The target was a carbonic anhydrase from Nitrososphaerota, possibly a single domain of it.

Target sequence: MFGTAISCMDGRIQEPIRRYITERFGLEHVDVITQPGIDGVLAGETTGGKSRIELIKCMLSISVNAHGSSTIVISGHYDCAGHPVSDEQHIHDIKKAVSRVKSWDGMSAIQVIGVWINKDWKVEVVA

Starting binder sequence: SELEELEEELLRLAQKYQREFQENPDQMTEEEFQRWFERMKQESEEVLLRMDEAEEEEKEEKES

Structure prediction before any mutation:
């Protein structure tokens, strides 16, 4: 059983996110889709972001169709170089990202969850 | 502009990956799929980093 992580490239969050997904949902494997500041990209806060969003959409479609992933976790994190905004703005952007991904074709039967990785590198569910 | 060219390249890569997946959906072993997925991520990462650099350059020019 696979889940899909949509997360920033930051190395500090990779293990916390993987562990959250595997332990919380009882999943063995996680496909990982990364871009710098990915919560901001999906929220539409990035200049030239349409091409970045289309790539994420492509990779997500591949993950879902190849592995039957039914759980998608979108994360933003504290001290993000790719999206250097306040914690509050990050949380707002994560919520927008969840709404956007839920709007894509083929997502109606798929659980999409937004999480915030705080200054203690702990995962908080925010959407 | 350089940013516009990189955006077009990223879209071409997404189209390429979608086509490659559709042509061989049942022919890849899991190991082959994982290698292919990782290569896809590496190729696109190179373009994404160049786009970030181009965005920073445009910001600096705008501020000057």
């Amino acid at each position: 059983m696979f889940g899909t992580a949509i997360s920033c490239m930051d190395g500090r969050i990779q293990e916390p996110i993987r562990r959250y997904i595997t332990e919380r949902f009882g999943l063995e494997h996680v496909d990982v889709i990364t871009q710098p500041g990915i919560d901001g990209v999906l929220a539409g806060e990035t200049t030239g972001g349409k091409s970045r969003i289309e790539l994420i959409k492509c990779m997500l479609s591949i993950s879902v169709n190849a592995h039957g992933s039914s759980t998608i976790v979108i994360s933003g994190h504290y001290d993000c170089a790719g999206h250097p905004v306040s914690d509050e703005q990050h949380i707002h952007d994560i919520k927008k990202a969840v709404s956007r991904v839920k709007s894509w074709d083929g997502m109606s039967a798929i659980q999409v969850i937004g999480v915030w990785i705080n200054k203690d590198w702990k995962v908080e569910v925010v959407a | 502009s350089e940013l516009e060219e990189l955006e077009e390249e990223l879209l071409r890569l997404a189209q390429k990956y979608q086509r490659e997946f559709q042509e061989n959906p049942d022919q890849m072993t899991e190991e082959e799929f994982q290698r292919w997925f990782e290569r896809m991520k590496q190729e696109s990462e190179e373009v994404l980093l160049r786009m970030d650099e181009a965005e920073e350059e445009e910001k600096e020019e705008k501020e000057s």

All structures and effects on binding were computed, not measured.

Trial 1 introduced E7Y, A14I and F33L into the starting binder, the initial baseline. Once these were made, the predicted interaction with the target was severely undermined. In the baseline, binder Glu7 lay against target Gly48, binder Ala14 against target Leu55 and Cys58, and binder Phe33 against target Ile62, Ala66 and His67. The variant could not be placed reliably. Crowding at position 14 and loss of the ring at position 33 were both plausible causes.

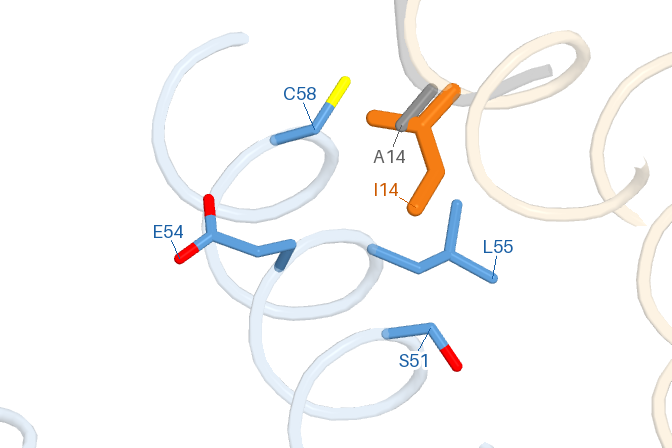
A14I laid onto the baseline pose, with the old side chain gray, the new one orange, and target Ser51, Glu54, Leu55 and Cys58 blue. Throughout, dashed lines are the polar contacts of just the one model drawn; only those that persist from model to model count as bonds in the text.

Trial 2 made Q18L in the binder's first helix. With it in place, the binder was predicted to outperform the baseline. Gln18 had only grazed target Cys58, Ser61 and Ile62, whereas Leu18 packed against Cys58 and Ile62. A hydrocarbon side chain probably suited this nonpolar stretch of target helix better than an amide, which is costly to remove from water. Q18L was carried forward.

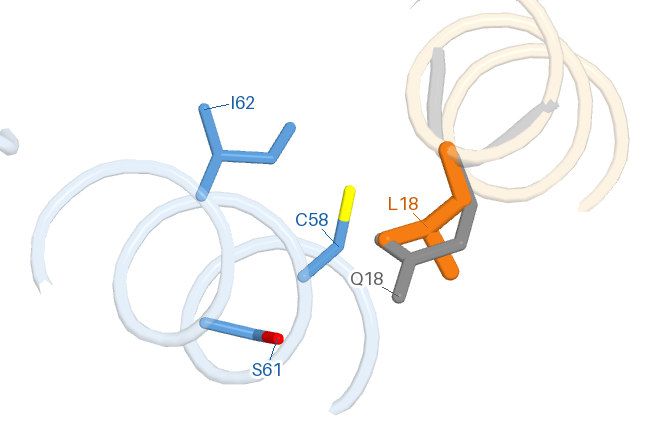
Q18L beside target Cys58, Ser61 and Ile62.

Trial 3 combined L10M, F21L and E30K. In terms of predicted binding, these made the binder far inferior to the baseline. Binder Leu10 had touched target Ser51, Arg52 and Leu55, binder Phe21 had covered target Ile62, Asn65 and Ala66, and binder Glu30 had hydrogen-bonded to target His67. No dependable pose emerged. Contacts at both ends of the target helix may have suffered, but the three effects could not be separated.

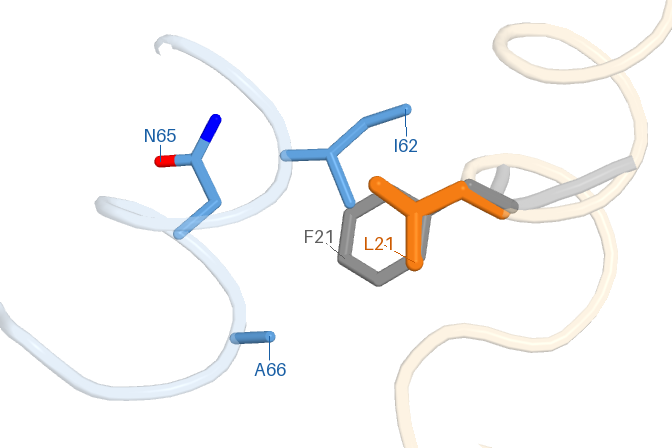
F21L laid onto the baseline pose, with target Ile62, Asn65 and Ala66.

Trial 4 placed F33Q and Q34E in the second helix. Modelled engagement of the target by this variant waned sharply. Binder Phe33 had rested on target Ile62, Ala66 and His67, while binder Gln34 had skimmed target Phe2, Asp31 and His67. The new arrangement was uncertain. Glutamine may have been a poor replacement for the aromatic surface, and the new glutamate may have repelled target Asp31.

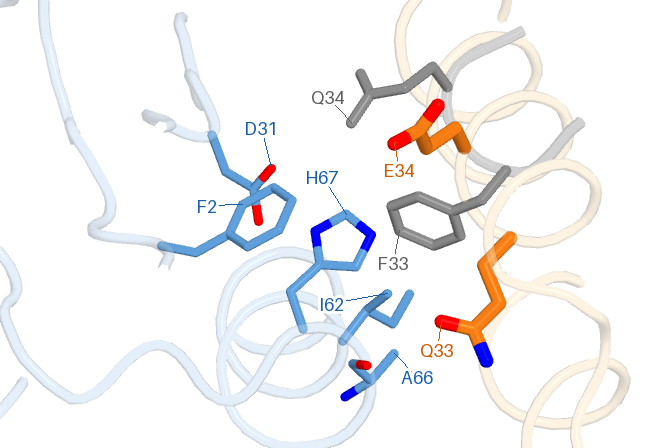
F33Q and Q34E with target Phe2, Asp31, Ile62, Ala66 and His67.

Trial 5 made L48I and E55I, further along the second helix. Carrying both, the binder was improved in predicted binding relative to the baseline. Ile48 kept the leucine's contacts with target Gln35 and Arg52. Position 55 exchanged a salt bridge with target Arg52 for packing against Thr47 in a target loop, and binder Glu7 gained contact with target Ser51. The bridge may have been expendable because binder Asp52 also paired with that arginine. Neither substitution was tested alone, and both entered the baseline.

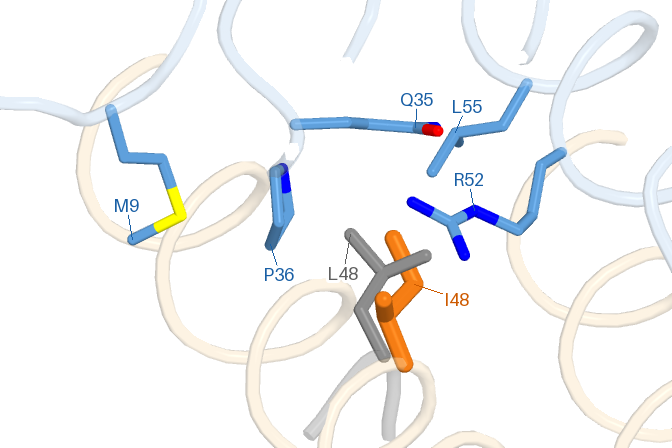
L48I among target Met9, Gln35, Pro36, Arg52 and Leu55.

Trial 6 paired F37M with E56A in the second helix. On this prediction, they would make binding much weaker. Binder Phe37 had packed against target Ile62, which Met37 hardly reached. Binder Tyr17 also lost target Leu55, and binder Leu18 lost target Cys58 and Ile62. Position 56 made no lasting contact in either form, so replacing a rigid ring with a flexible chain seemed the likelier cause.

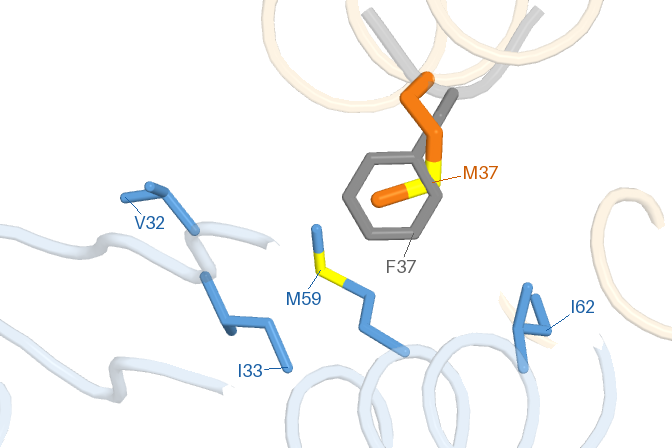
F37M near target Val32, Ile33, Met59 and Ile62.

Trial 7 introduced L11R, A14W and Q34W. Once they were made, the computed interaction was greatly undermined. Binder Leu11 had lain against target Ser51 and Glu54, and binder Ala14 against target Leu55 and Cys58, while binder Gln34 was peripheral. No trustworthy pose was obtained. Tryptophan may have been too large for the space that alanine occupied, although the other substitutions could also have contributed.

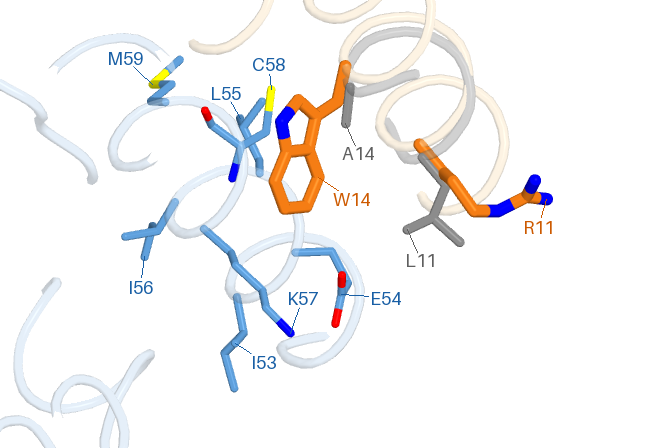
A14W and L11R laid onto the baseline pose, along the target stretch from Ile53 to Met59.

Trial 8 tested I48V alone. With valine in place, the binder roughly matched the baseline in predicted binding. The shorter side chain kept its contact with target Gln35 but lost the one with target Arg52, suggesting that packing against the arginine from this position mattered little. Ile48 was retained.

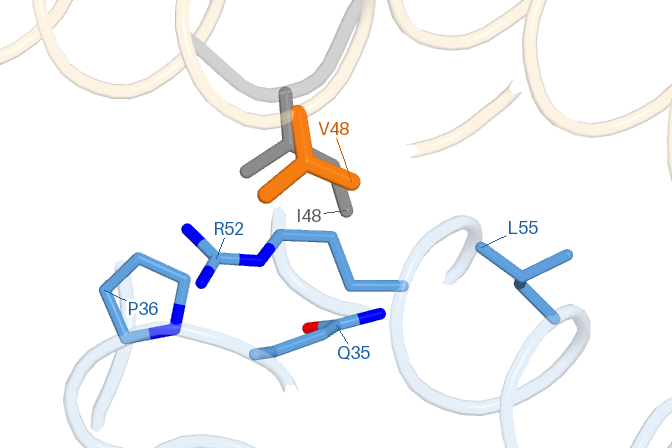
I48V with target Gln35, Pro36, Arg52 and Leu55.

Trial 9 combined F21W and E63A. In terms of binding the target, they were predicted to leave the binder about on par with the baseline. Trp21 covered target Ile62, Asn65 and Ala66 as phenylalanine had, so the site apparently accepted a larger ring. Binder position 63 had no persistent contact before or after, and binder Glu7 lost target Ser51. Neither substitution was kept.

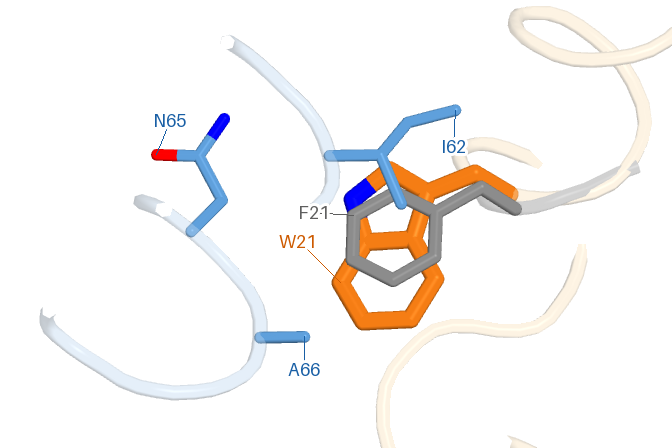
F21W beside target Ile62, Asn65 and Ala66.

Trial 10 made L10D, Y17K and K41Y. Predicted engagement of the target by this variant waned drastically. Binder Leu10 and Tyr17 had both touched target Leu55, while binder Lys41 had hydrogen-bonded to the backbone of target Val32 and leaned on target Met59. The variant's position was unresolved. Charged groups beside a nonpolar patch were one possible penalty, and loss of the lysine's hydrogen bond was another.

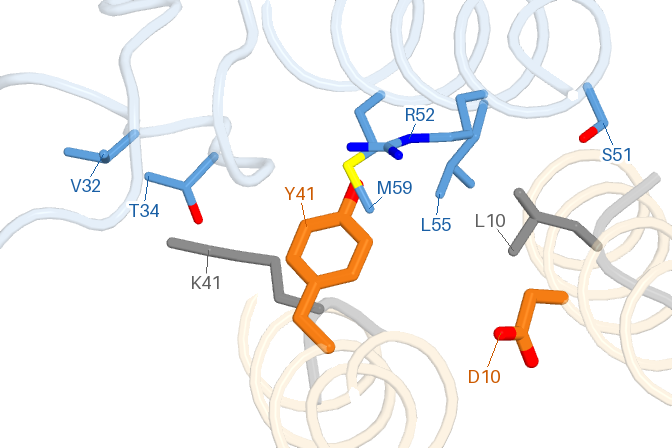
K41Y and L10D laid onto the baseline pose, with target Val32, Thr34, Ser51, Arg52, Leu55 and Met59.

Trial 11 paired F37M with K41Q. Carrying these, the binder was impaired in predicted binding relative to the baseline. Gln41 stayed against target Met59 and traded the bond to target Val32 for hydrogen bonds to the backbone and side chain of target Thr34. Met37 only brushed target Val32 and Ile62. Packing was also lost between binder Glu30 and target His67, and between binder Ser44 and target Leu55. Both variants containing Met37 had fared poorly, which suggested that the ring supplied packing the new hydrogen bonds could not replace.

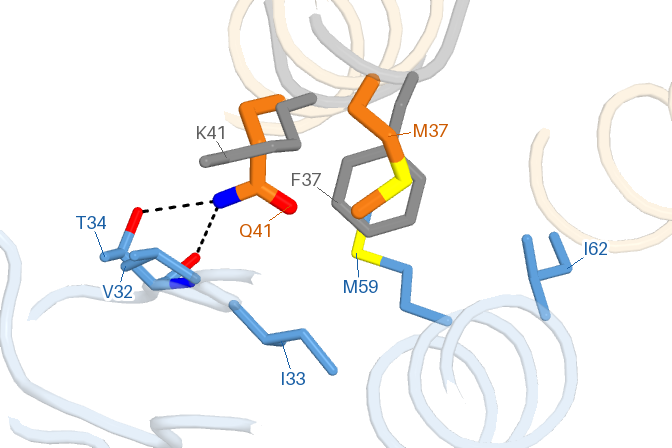
K41Q and F37M with target Val32, Ile33, Thr34, Met59 and Ile62.

Trial 12 combined M40L, K41Q and S44G in the second helix. On this prediction, they would make binding stronger. Gln41 kept the lysine's contacts with the target's Val32 backbone and Met59, added packing against target Ile33, and hydrogen-bonded to both backbone and side chain of target Thr34. An amide can donate and accept hydrogen bonds, which probably suited this target strand. Leu40 touched target Met59 as methionine had, while Gly44 gave up most of the serine's contact with target Leu55.

Elsewhere, binder Phe37 gained target Met59 and binder Met51 gained target Gly48, although binder Tyr17 and Leu18 lost their packing on the target. No single substitution could be credited, and all three joined the baseline.

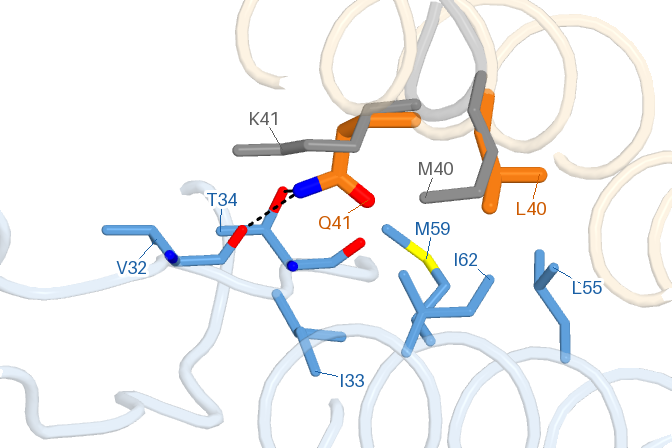
K41Q and M40L with target Val32, Ile33, Thr34, Leu55, Met59 and Ile62.

Trial 13 tested A14N alone. Once it was made, the modelled interaction was badly undermined. Asn14 still touched target Leu55 and Cys58 and even added a hydrogen bond to the backbone of target Glu54. However, binder Leu10 lost target Leu55, and binder Met51 lost target Gly48 and Arg52. The larger, polar side chain probably disturbed the close fit between the helices, a reading consistent with the earlier isoleucine and tryptophan variants.

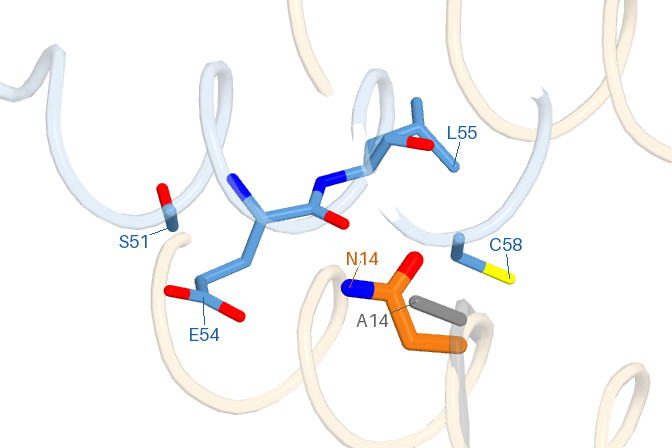
A14N beside target Ser51, Glu54, Leu55 and Cys58.

Trial 14 combined A14N, E30Y and L40H. With these in place, the binder was predicted to underperform the baseline by a wide margin. Asn14 again bonded to the backbone of target Glu54. Tyr30 lay against target Phe2 and His29, giving up the glutamate's bond to target His67, and His40 touched target Leu55 as well as Met59. Binder Leu18 regained target Cys58 and Ile62, and binder Phe37 reached target Ser63, but binder Leu10, Leu11 and Met51 lost target Leu55, Ser51 and Gly48, respectively. Since A14N was damaging by itself, the effects of its partners remained unclear.

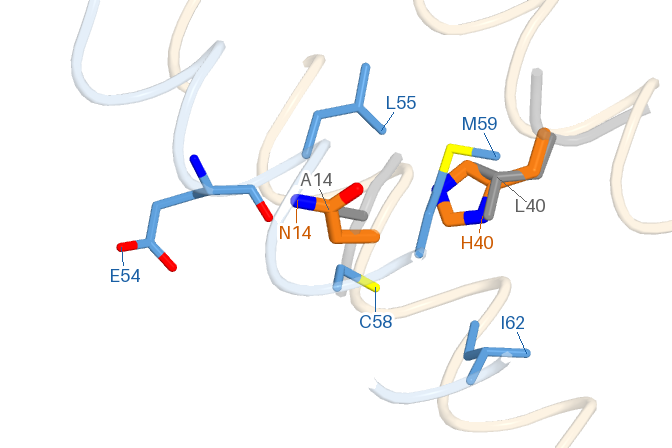
A14N and L40H with target Glu54, Leu55, Cys58, Met59 and Ile62.

Trial 15 introduced E7Q, L10A and E30K. In terms of expected binding, they made the binder greatly inferior to the baseline. Binder Glu7 had touched target Gly48 and Ser51, binder Leu10 had spanned target Ser51, Arg52 and Leu55, and binder Glu30 had bonded to target His67. No reliable complex was predicted. Alanine probably filled too little space, and lysine cannot accept a hydrogen bond as glutamate can, but neither explanation was isolated.

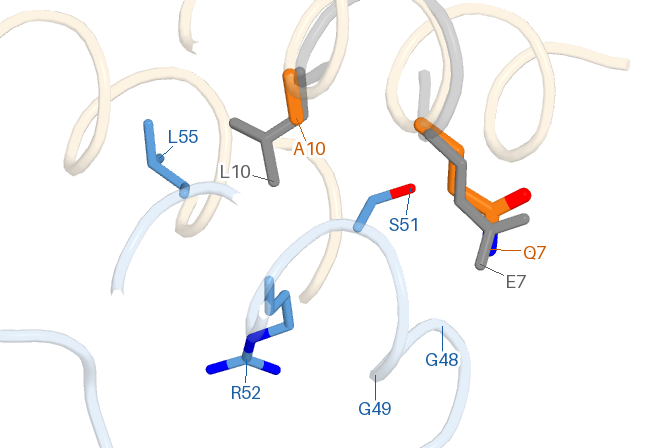
L10A and E7Q with target Gly48, Gly49, Ser51, Arg52 and Leu55.

Trial 16 made F21W by itself. Predicted engagement of the target persisted essentially unchanged. Trp21 met the same target residues as Phe21, namely Ile62, Asn65 and Ala66. As in trial 9, the extra ring surface seemed to fit without adding anything useful, and Phe21 stayed.

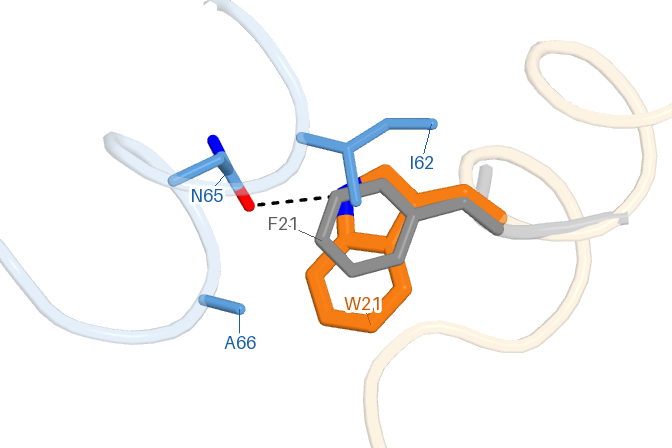
F21W with target Ile62, Asn65 and Ala66.

Trial 17 made E56A by itself. Carrying it, the binder was about unchanged from the baseline in predicted binding. Neither Glu56 nor Ala56 held a contact with the target, and the substitution was not kept. Although the baseline had since changed, this supported F37M as the main source of the loss in trial 6.

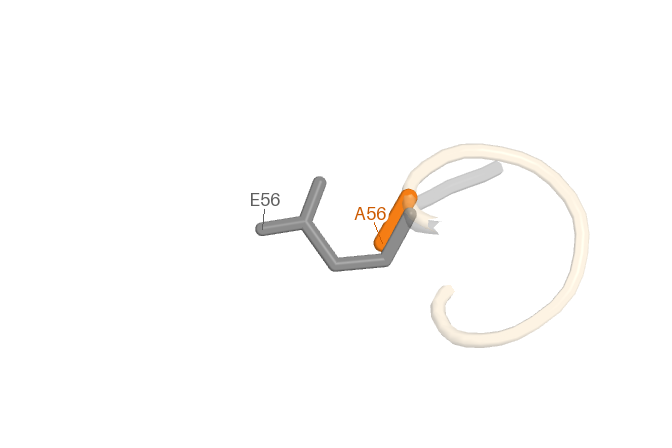
E56A, with no target residue close enough to be drawn.

The best design overall came from trial 12 and carried Q18L, M40L, K41Q, S44G, L48I and E55I. It was predicted to bind far better than the starting binder, and its interface was modelled with confidence.

Final binder sequence: SELEELEEELLRLAQKYLREFQENPDQMTEEEFQRWFERLQQEGEEVILRMDEAIEEEKEEKES

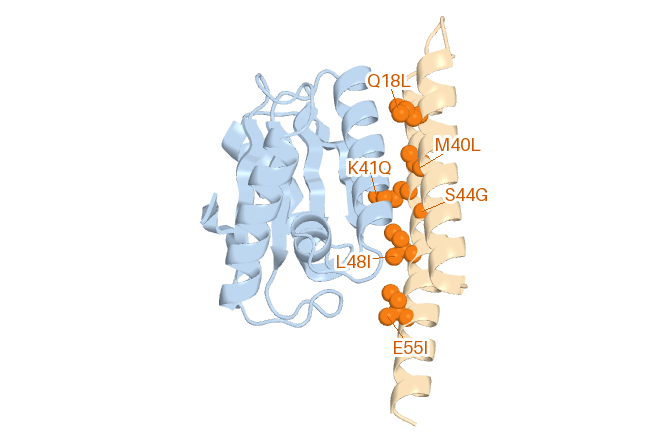
The whole final complex, with the target pale blue, the binder pale orange and the side chains that differ from the start as orange spheres.

The predictions favored close nonpolar packing along the target helix from Ser51 to His67. Binder Leu10 and Leu11 covered one end, a small Ala14 fitted against target Leu55 and Cys58, and binder Leu40 met target Met59. Aromatic side chains at binder positions 21, 33, 36 and 37 surrounded target Ile62, with either phenylalanine or tryptophan serving at 21. Leucine was preferred to glutamine at binder position 18, although its packing did not persist. Near the target loops, isoleucine or valine served at binder position 48, alongside Met51 and Ile55.

The favored design also made polar contacts: binder Gln41 with the target strand from Val32 to Thr34, binder Glu45 with target Thr34, binder Glu30 with target His67, and binder Asp52 with target Arg52. None was tested in isolation. The clearest thing to avoid was a larger residue at binder position 14, even one that added a hydrogen bond, followed by methionine in place of Phe37. Less certainly, because they came in combinations, the predictions disfavored removing the binder's rings at 21 or 33, replacing its leucines at 10 or 11, and reversing its charge at 30.